A lone tryptophan sits in a helical stretch of the target, surrounded by aspartates and glutamates, with an acidic loop and a short strand close by. The target is a DUF7684 domain-containing protein from Burkholderiales, possibly just one domain of it, and the binder is a nanobody of 118 residues. Structures are computed rather than measured, as is every verdict on whether an edit strengthens, weakens or maintains binding.

Target sequence: MSYSGKIVLFSASGYRPERDDVFLRDLLAARIELFCAVGVDAEKWEDALDWICIGEDELGEYVIVTTAHKDESLAEVVAFAEAFETRVPHSVQVVHR

Starting nanobody: QVQLVESGGGLVRPGGSLRLSCAASGSDFILEFMGWYRQAPGKQRELVARINKHGGTKYADSVKGRFTISRDNAKNAVYLQMNSLKPEDTAVYYCNALIYLRRAVYYWGQGTQVTVSS

This is the structural model for those sequences.
């Protein structure tokens, strides 16, 4: 699956490491520029990707900008992501989990 | 540019305490992550503790319960309170930060020596 450089994750059921860490590592491997979490566990989603990017034993080679949006609607977060300046232009891709 | 300035290292007896400080110089930036790594003689550099912009923390297993990381956003500073120090904590401790100014960039301090010895 091809990921845009701007991802808005809408979390309906929350962050589950055993299910979701593969997806987050795929985002890092794709070298996306922006990850915005909204919905259930938004801060946990942000924290999880932050830690994956930095790694356990040494700094990660590539780091994604992460944000968490506890009190905003999906539409508001999409608008935030659309306005966010990245290295190159990206369309916003919404991912539901 | 941003620079990290470390302080607080030194010589201490086993069981003692030290508090390391690291401040980011400058203004108009966001500190995404700050943390501490250490490197003992003959060993690879290892994570000690990290703290993100929301106050979430992560610790190496070897320091959990003894070390506490905290940050002061007003001063752009991170602190490492090290209690119950052991000889195996002897290392050069490095401050590290992921800082957003125009782009996200990693910055490192010069390192501060911590020696735990009788």
């Amino acid at each position: 699956m091809s990921y845009s450089g701007k991802i808005v994750l809408f979390s309906a059921s929350g962050y589950r490491p055993e299910r979701d860490d593969v997806f987050l590592r795929d985002l890092l491997a794709a070298r996306i520029e922006l990850f915005c979490a909204v919905g259930v566990d938004a801060e946990k989603w942000e924290d999880a990707l932050d830690w994956i990017c930095i790694g356990e034993d040494e700094l990660g080679e590539y780091v994604i900008v992460t944000t968490a949006h506890k009190d905003e609607s999906l539409a508001e977060v999409v608008a935030f992501a659309e306005a966010f300046e990245t290295r190159v232009p990206h369309s916003v891709q919404v991912v539901h989990r | 540019q941003v620079q990290l300035v470390e302080s607080g290292g030194g010589l201490v007896r086993p069981g003692g305490s030290l508090r390391l400080s690291c401040a980011a110089s400058g203004s108009d930036f966001i500190l995404e992550f700050m943390g501490w790594y250490r490197q003992a003689p003959g060993k690879q550099r290892e994570l000690v503790a990290r703290i993100n912009k929301h106050g979430g923390t992560k610790y190496a297993d070897s320091v959990k319960g003894r070390f506490t990381i905290s940050r002061d956003n007003a001063k752009n500073a991170v602190y490492l309170q090290m209690n119950s120090l052991k000889p195996e904590d002897t290392a050069v401790y490095y401050c590290n930060a992921l800082i957003y100014l125009r782009r996200a960039v990693y910055y490192w301090g010069q390192g501060t020596q911590v020696t735990v010895s009788s």

Residues are numbered sequentially along each chain, not by an antibody scheme. The tryptophan is the target's W51. Edits are always to the binder, whose starting sequence has no reliably modelled position on the target.

## Mutant 1

With R to S at position 50 and H to N at position 54, both in CDR2, computed binding goes down. The edits remove a long, positive side chain and an imidazole ring. Neither version docks convincingly, so contacts cannot explain the drop. The starting sequence remains the best design so far.

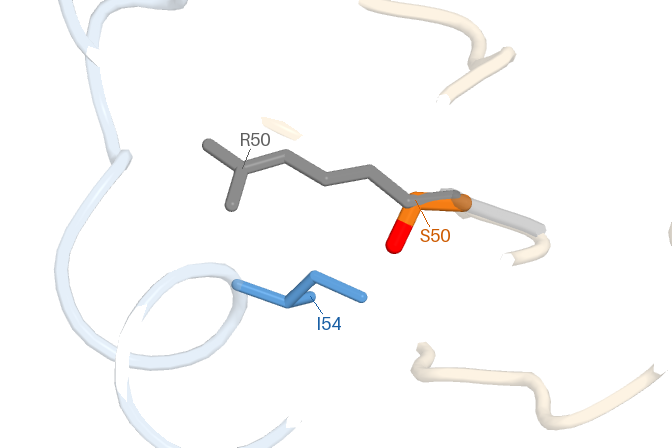
R to S at position 50 near target I54, with the old binder laid onto the new pose; in close-ups the old side chain is gray, the new one orange and target residues blue. In every panel, a dashed line is a polar contact in that particular model; only those that persist from model to model count as bonds in the text.

## Mutant 2

H to N at position 54 returns, now with Y to Q at position 106 in CDR3, and computed binding goes down. Both edits replace rings with amides, which offer less flat surface. The placement is still uncertain, and neither edit is kept.

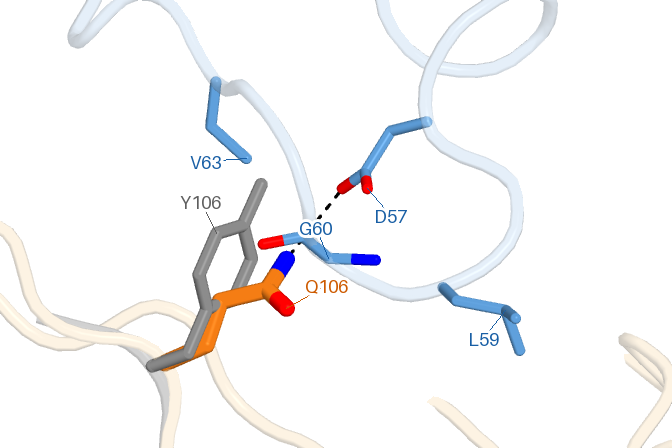
Y to Q at position 106 near target D57, L59, G60 and V63, with the old binder laid onto the new pose.

## Mutant 3

Two CDR2 edits, R to H at position 50 and K to F at position 58, send computed binding down. Losing positive charge could be costly against an acidic target, but there is no dependable pose to support that inference.

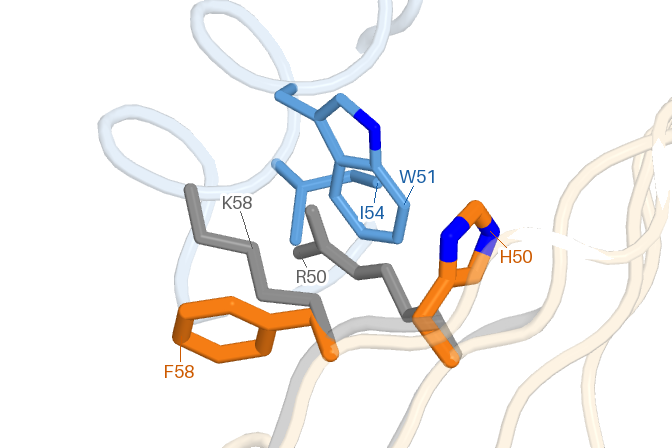
R to H at position 50 and K to F at position 58 near target W51 and I54, with the old binder laid onto the new pose.

## Mutant 4

F to Y at position 33 in CDR1 comes with H to L at position 54 in CDR2. Computed binding goes down. One edit adds a hydroxyl and the other removes hydrogen-bonding groups, but the complex is too uncertain to show which matters.

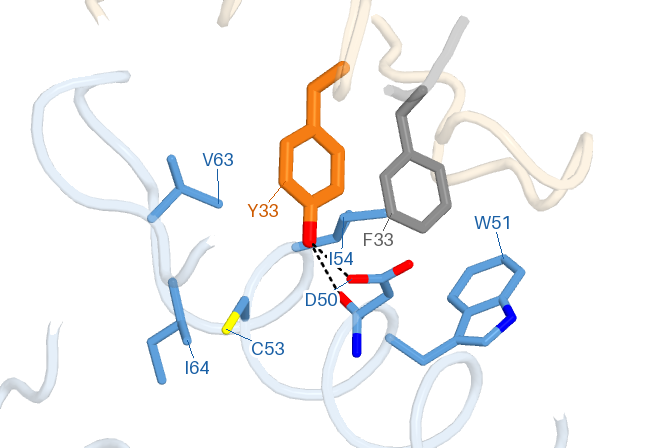
F to Y at position 33, with target D50, W51, I54 and V63.

## Mutant 5

For R to Q at position 50 with G to I at position 56, computed binding goes down. CDR2 loses a charge and trades a flexible glycine for a branched side chain, still without a settled placement. Every pair that removes the binder's R50 has fared worse, though none isolates it.

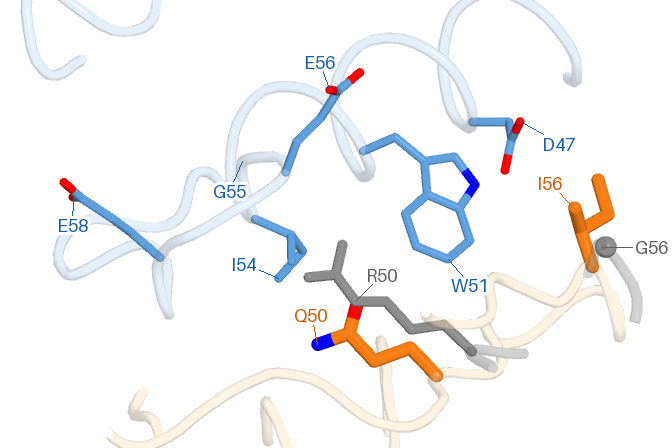
R to Q at position 50 and G to I at position 56, with target D47, W51, I54 and E56.

## Mutant 6

On its own, Y to D at position 106 takes computed binding down. An acid in place of an aromatic ring plausibly suits this negative target poorly, although neither model gives trustworthy contacts. The starting sequence is still the best design so far.

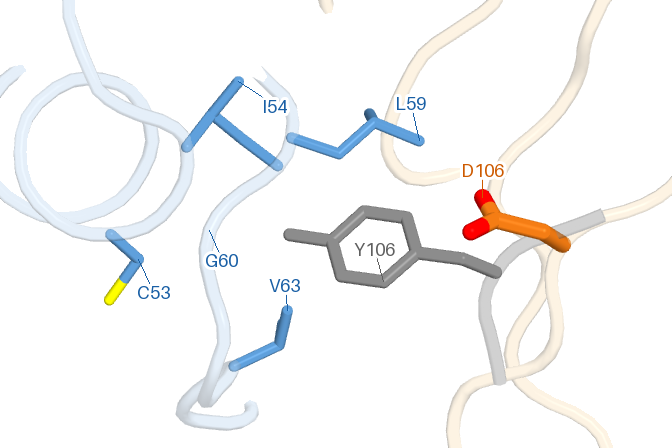
Y to D at position 106, with target I54, L59, G60 and V63.

## Mutant 7

I to T at position 51 in CDR2 sends computed binding up sharply. The nanobody now has a well-defined place on the target, yet its new T51 makes no lasting contact there, so contacts do not explain the gain. This position usually faces into the nanobody, and a smaller, polar side chain may alter how CDR2 sits. This mutant becomes the best design so far.

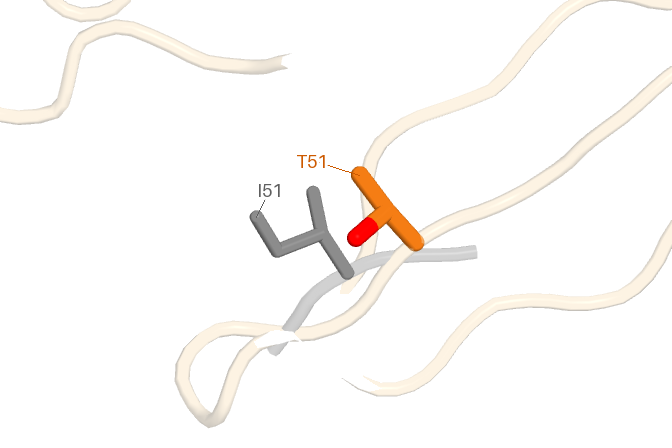
I to T at position 51, with no target residue close enough to be drawn.

## Mutant 8

With K to R at position 53 in CDR2 and Y to D at position 106, computed binding goes down steeply. In the best design so far, K53 forms a salt bridge with target E46. The binder's Y106 lies against target I54, L59 and V63 and hydrogen-bonds to the backbone of target G60. The mutant loses that defined pose. Arginine keeps the charge, whereas aspartate brings an acid to a hydrophobic patch and is already unfavorable alone in mutant 6, making it the likelier cause.

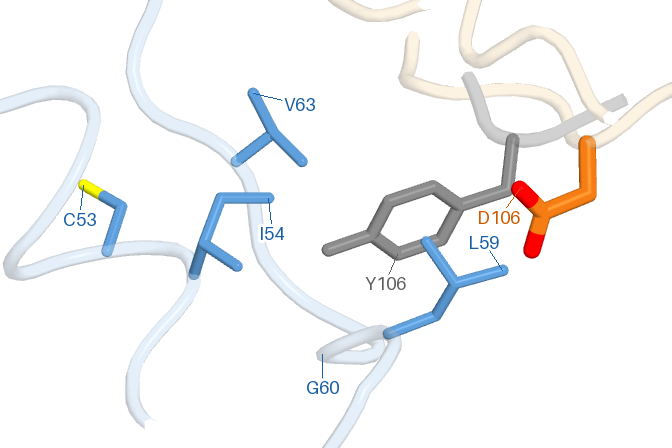
Y to D at position 106, with target C53, I54, L59, G60 and V63.

## Mutant 9

T to R at position 57 in CDR2 and N to K at position 96 in CDR3 bring computed binding far down. The original threonine only grazes target W51, and the asparagine only grazes target L59. With long, charged replacements, the docking becomes unreliable. Positive charge is apparently not welcome everywhere, perhaps because these neighbors are nonpolar or space is short.

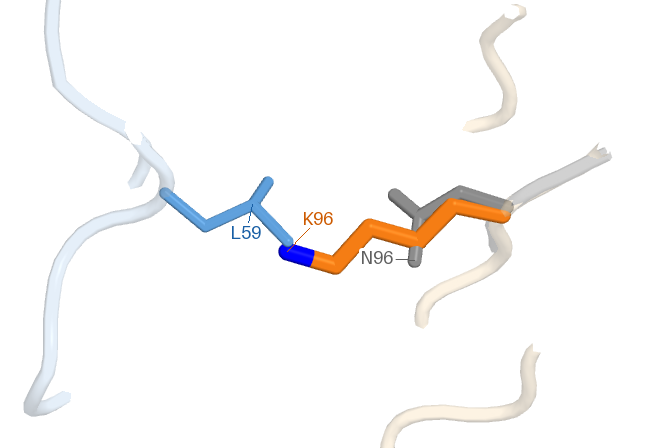
N to K at position 96 near target L59, with the mutant laid onto the earlier design's pose.

## Mutant 10

After the single edit G to T at position 56, computed binding goes down. The glycine just brushes target W51, while threonine rests against target W51 and D47 and hydrogen-bonds to the latter. The binder's K53 also gains a hydrogen bond to the backbone of target T66.

However, the binder's R50 loses its hydrogen bond to the backbone of target E56, and its H54 shifts from target D47 to target E46. The added contacts may not repay this rearrangement, or the turn may need glycine's flexibility. Glycine stays.

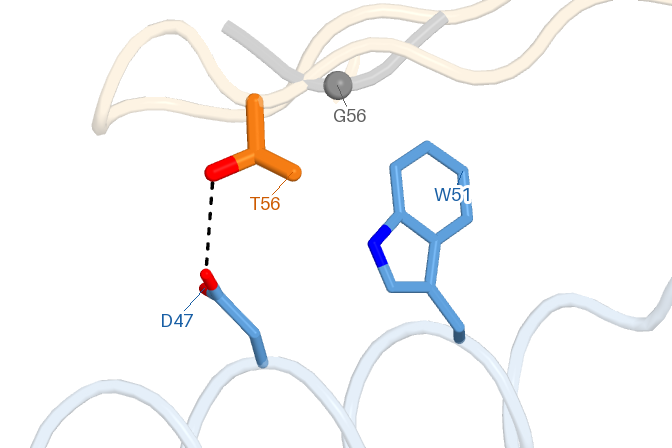
G to T at position 56, with target D47 and W51.

## Mutant 11

Pairing R to S at position 50 with G to N at position 56 drives computed binding down by a wide margin. The binder's R50 lies along target W51 and I54 and hydrogen-bonds to the backbone of target G55 and E56. Serine is probably too short for that role, and the glycine beside target W51 is gone too. No credible pose remains.

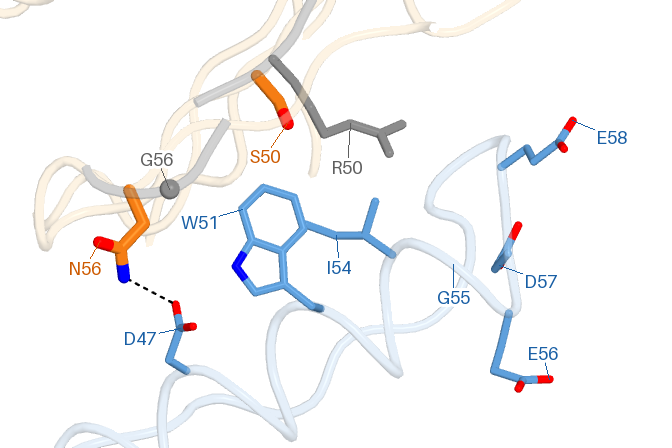
R to S at position 50 and G to N at position 56, with target D47, W51, I54, G55 and E56.

## Mutant 12

The edits are R to G at position 50 and L to I at position 98 in CDR3, and computed binding goes down heavily. Glycine removes the side chain that spans the target's W51 and the following loop. Isoleucine moves the branch point of a leucine that nestles against target I54 and V63. The pose becomes uncertain; losing arginine is the larger chemical change, but either edit could contribute.

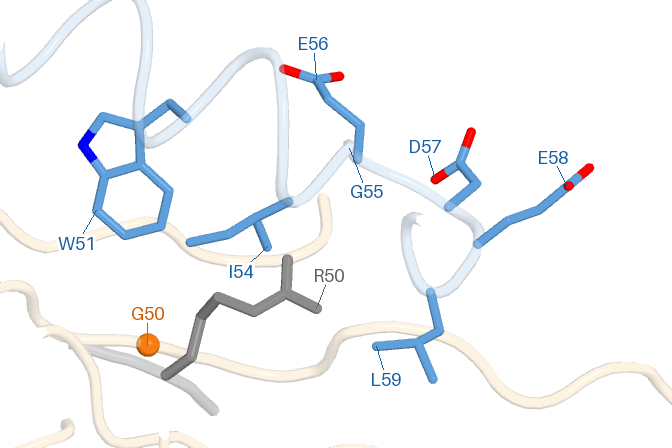
R to G at position 50, with target W51, I54, G55 and E56.

## Mutant 13

G to S at position 56 and Y to N at position 100 in CDR3 leave computed binding far down. The binder's Y100 leans on target V65, a nonpolar contact that a small amide would be expected to make poorly. The glycine near target W51 changes as well, and the loss of a clear pose cannot be assigned to one edit.

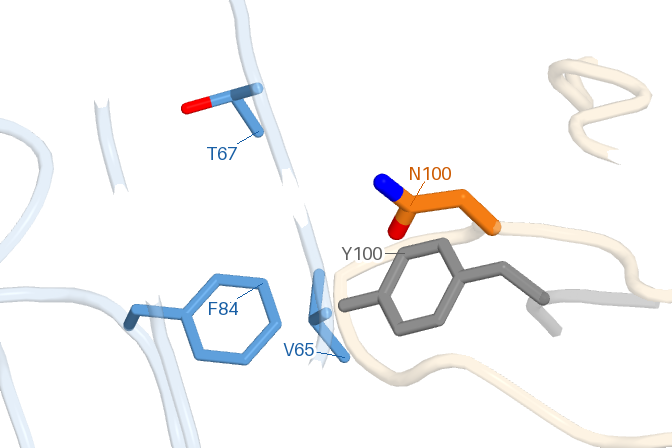
Y to N at position 100, with target V65, T67 and F84.

## Mutant 14

With E to D at position 32 in CDR1 and N to Y at position 52 in CDR2, computed binding goes down a long way. The binder's E32 sits near the like charges of target E46 and D50, and aspartate keeps that charge. Its N52 hydrogen-bonds to target D47 and touches target W51. The mutant has no dependable placement, possibly because tyrosine is too bulky against the helix.

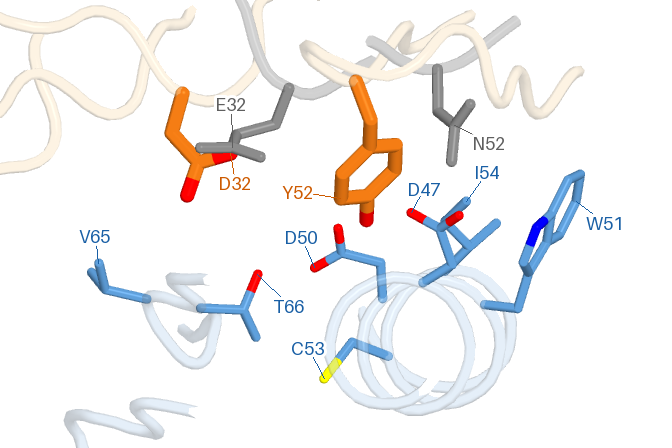
N to Y at position 52 and E to D at position 32, with target D47, D50, W51 and T66.

## Mutant 15

G to S at position 56 is now paired with Y to F at position 106, and computed binding goes down markedly. Phenylalanine keeps the ring that meets target I54, L59 and V63, but lacks the hydroxyl that may supply the bond to the backbone of target G60. The pose is lost. Since serine at 56 also appears in mutant 13, the hydroxyl's importance stays unresolved.

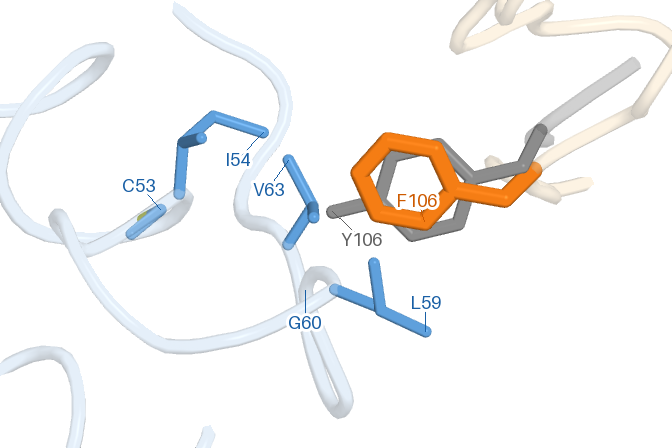
Y to F at position 106, with target I54, L59, G60 and V63.

## Mutant 16

F to S at position 33 and R to F at position 103 in CDR3 move computed binding up. The binder's F33 presses against target D50, W51 and I54, whereas serine only skims I54. At 103, an arginine with no persistent contact gives way to a ring lying against target T86 and R87.

The binder's framework L47 now meets target D57 and forms a backbone hydrogen bond with it, and its K53 lies closer against target E46. The binder's E32 no longer sits near target D50, while its R50 loses contact with target W51 and the bond to G55. The gain may come from the new ring, from a resettling that serine allows, or both. Both edits enter the best design so far.

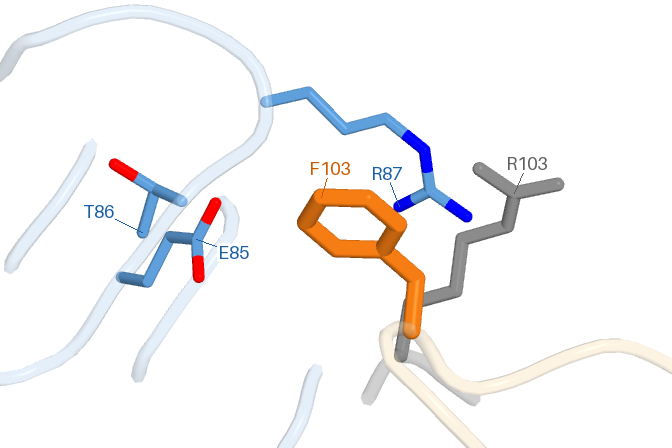
R to F at position 103, with target E85, T86 and R87.

## Mutant 17

For N to L at position 52 with K to R at position 58, computed binding goes up. Leucine gives up asparagine's hydrogen bond to target D47 but fits against target D47, D50 and W51. Arginine keeps lysine's contact with target W51, without its bond to the backbone of target G55.

The binder's R50 returns to target W51, its K53 loses a salt bridge to target D50 and a hydrogen bond to target T66, and its framework E46 approaches the like charge of target D57. Better coverage of the tryptophan plausibly outweighs these polar costs. The pair is carried forward.

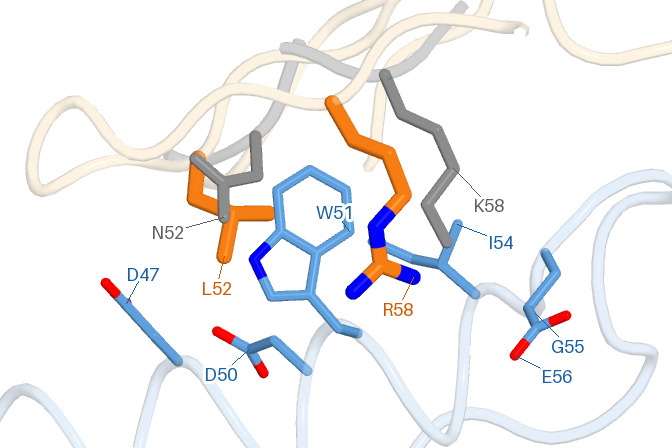
N to L at position 52 and K to R at position 58, with target D47, D50, W51 and G55.

## Mutant 18

E to Q at position 32, made alone, brings computed binding down. The glutamate by now has no steady partner on the target, and glutamine makes only a glancing contact with target T66. The like-charge approach between binder E46 and target D57 even disappears. The contacts do not account for the drop, and glutamate stays.

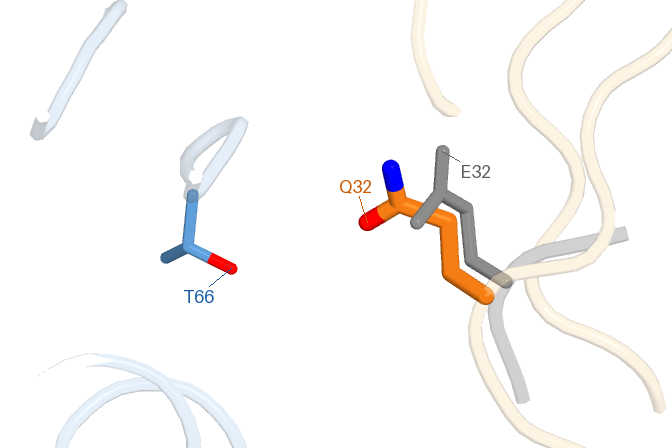
E to Q at position 32, with target T66.

## Mutant 19

With F to I at position 29 in CDR1 and Y to I at position 100, computed binding goes up. Neither residue at 29 holds a contact with the target. The binder's Y100, which by now rests on target F84, gives way to an isoleucine against target V65, and its F103 extends its contact to target E85. A compact hydrophobic side chain may seat CDR3 better, though an indirect effect from position 29 is possible. Both edits are kept.

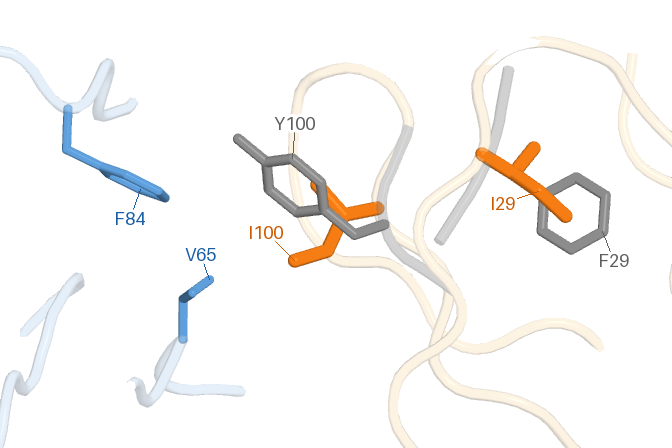
Y to I at position 100 and F to I at position 29, with target V65 and F84.

## What the target wants

Mutant 19 is the best design overall, with a confidently modelled interface and computed binding far above the start. It combines the edits of mutants 7, 16, 17 and 19.

Final nanobody: QVQLVESGGGLVRPGGSLRLSCAASGSDIILESMGWYRQAPGKQRELVARTLKHGGTRYADSVKGRFTISRDNAKNAVYLQMNSLKPEDTAVYYCNALIILRFAVYYWGQGTQVTVSS

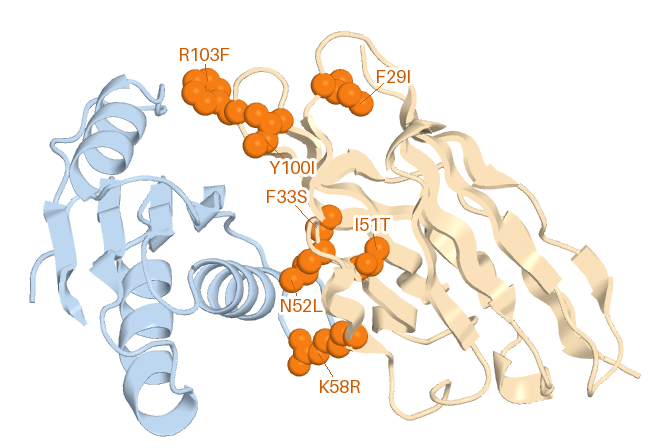
The whole final complex, with the target pale blue, the binder pale orange and the side chains that differ from the start as orange spheres.

The predictions favor a CDR2 that surrounds the target's W51, with long arginines at 50 and 58 and a moderately sized hydrophobic leucine at 52. The acidic edge of the helix is met by the binder's K53, which forms a salt bridge with target E46, and by its H54, against target E43 and E46. Threonine at binder position 51 gives the one large computed gain without a steady contact of its own.

In CDR3, the predictions favor hydrophobic side chains: L98 against target V63, I100 against target V65, Y106 over target L59 and V63, and F103 along target E85 to R87. Beside these, the binder's R102 forms a salt bridge with target E85. The framework holds the target's loop, with Y37 and W108 against target L59, Q44 hydrogen-bonded to target E58, and L47 bonded through its backbone to target D57. A small serine at binder position 33 accompanies that last contact.

The predictions argue against an acid at binder position 106, replacing the glycine at 56, and neutralizing E32 to glutamine. On the weaker evidence of paired edits, they also discourage replacing R50 or H54, a bulky ring at 52, a small polar residue at 100, and long positive side chains at 57 and 96.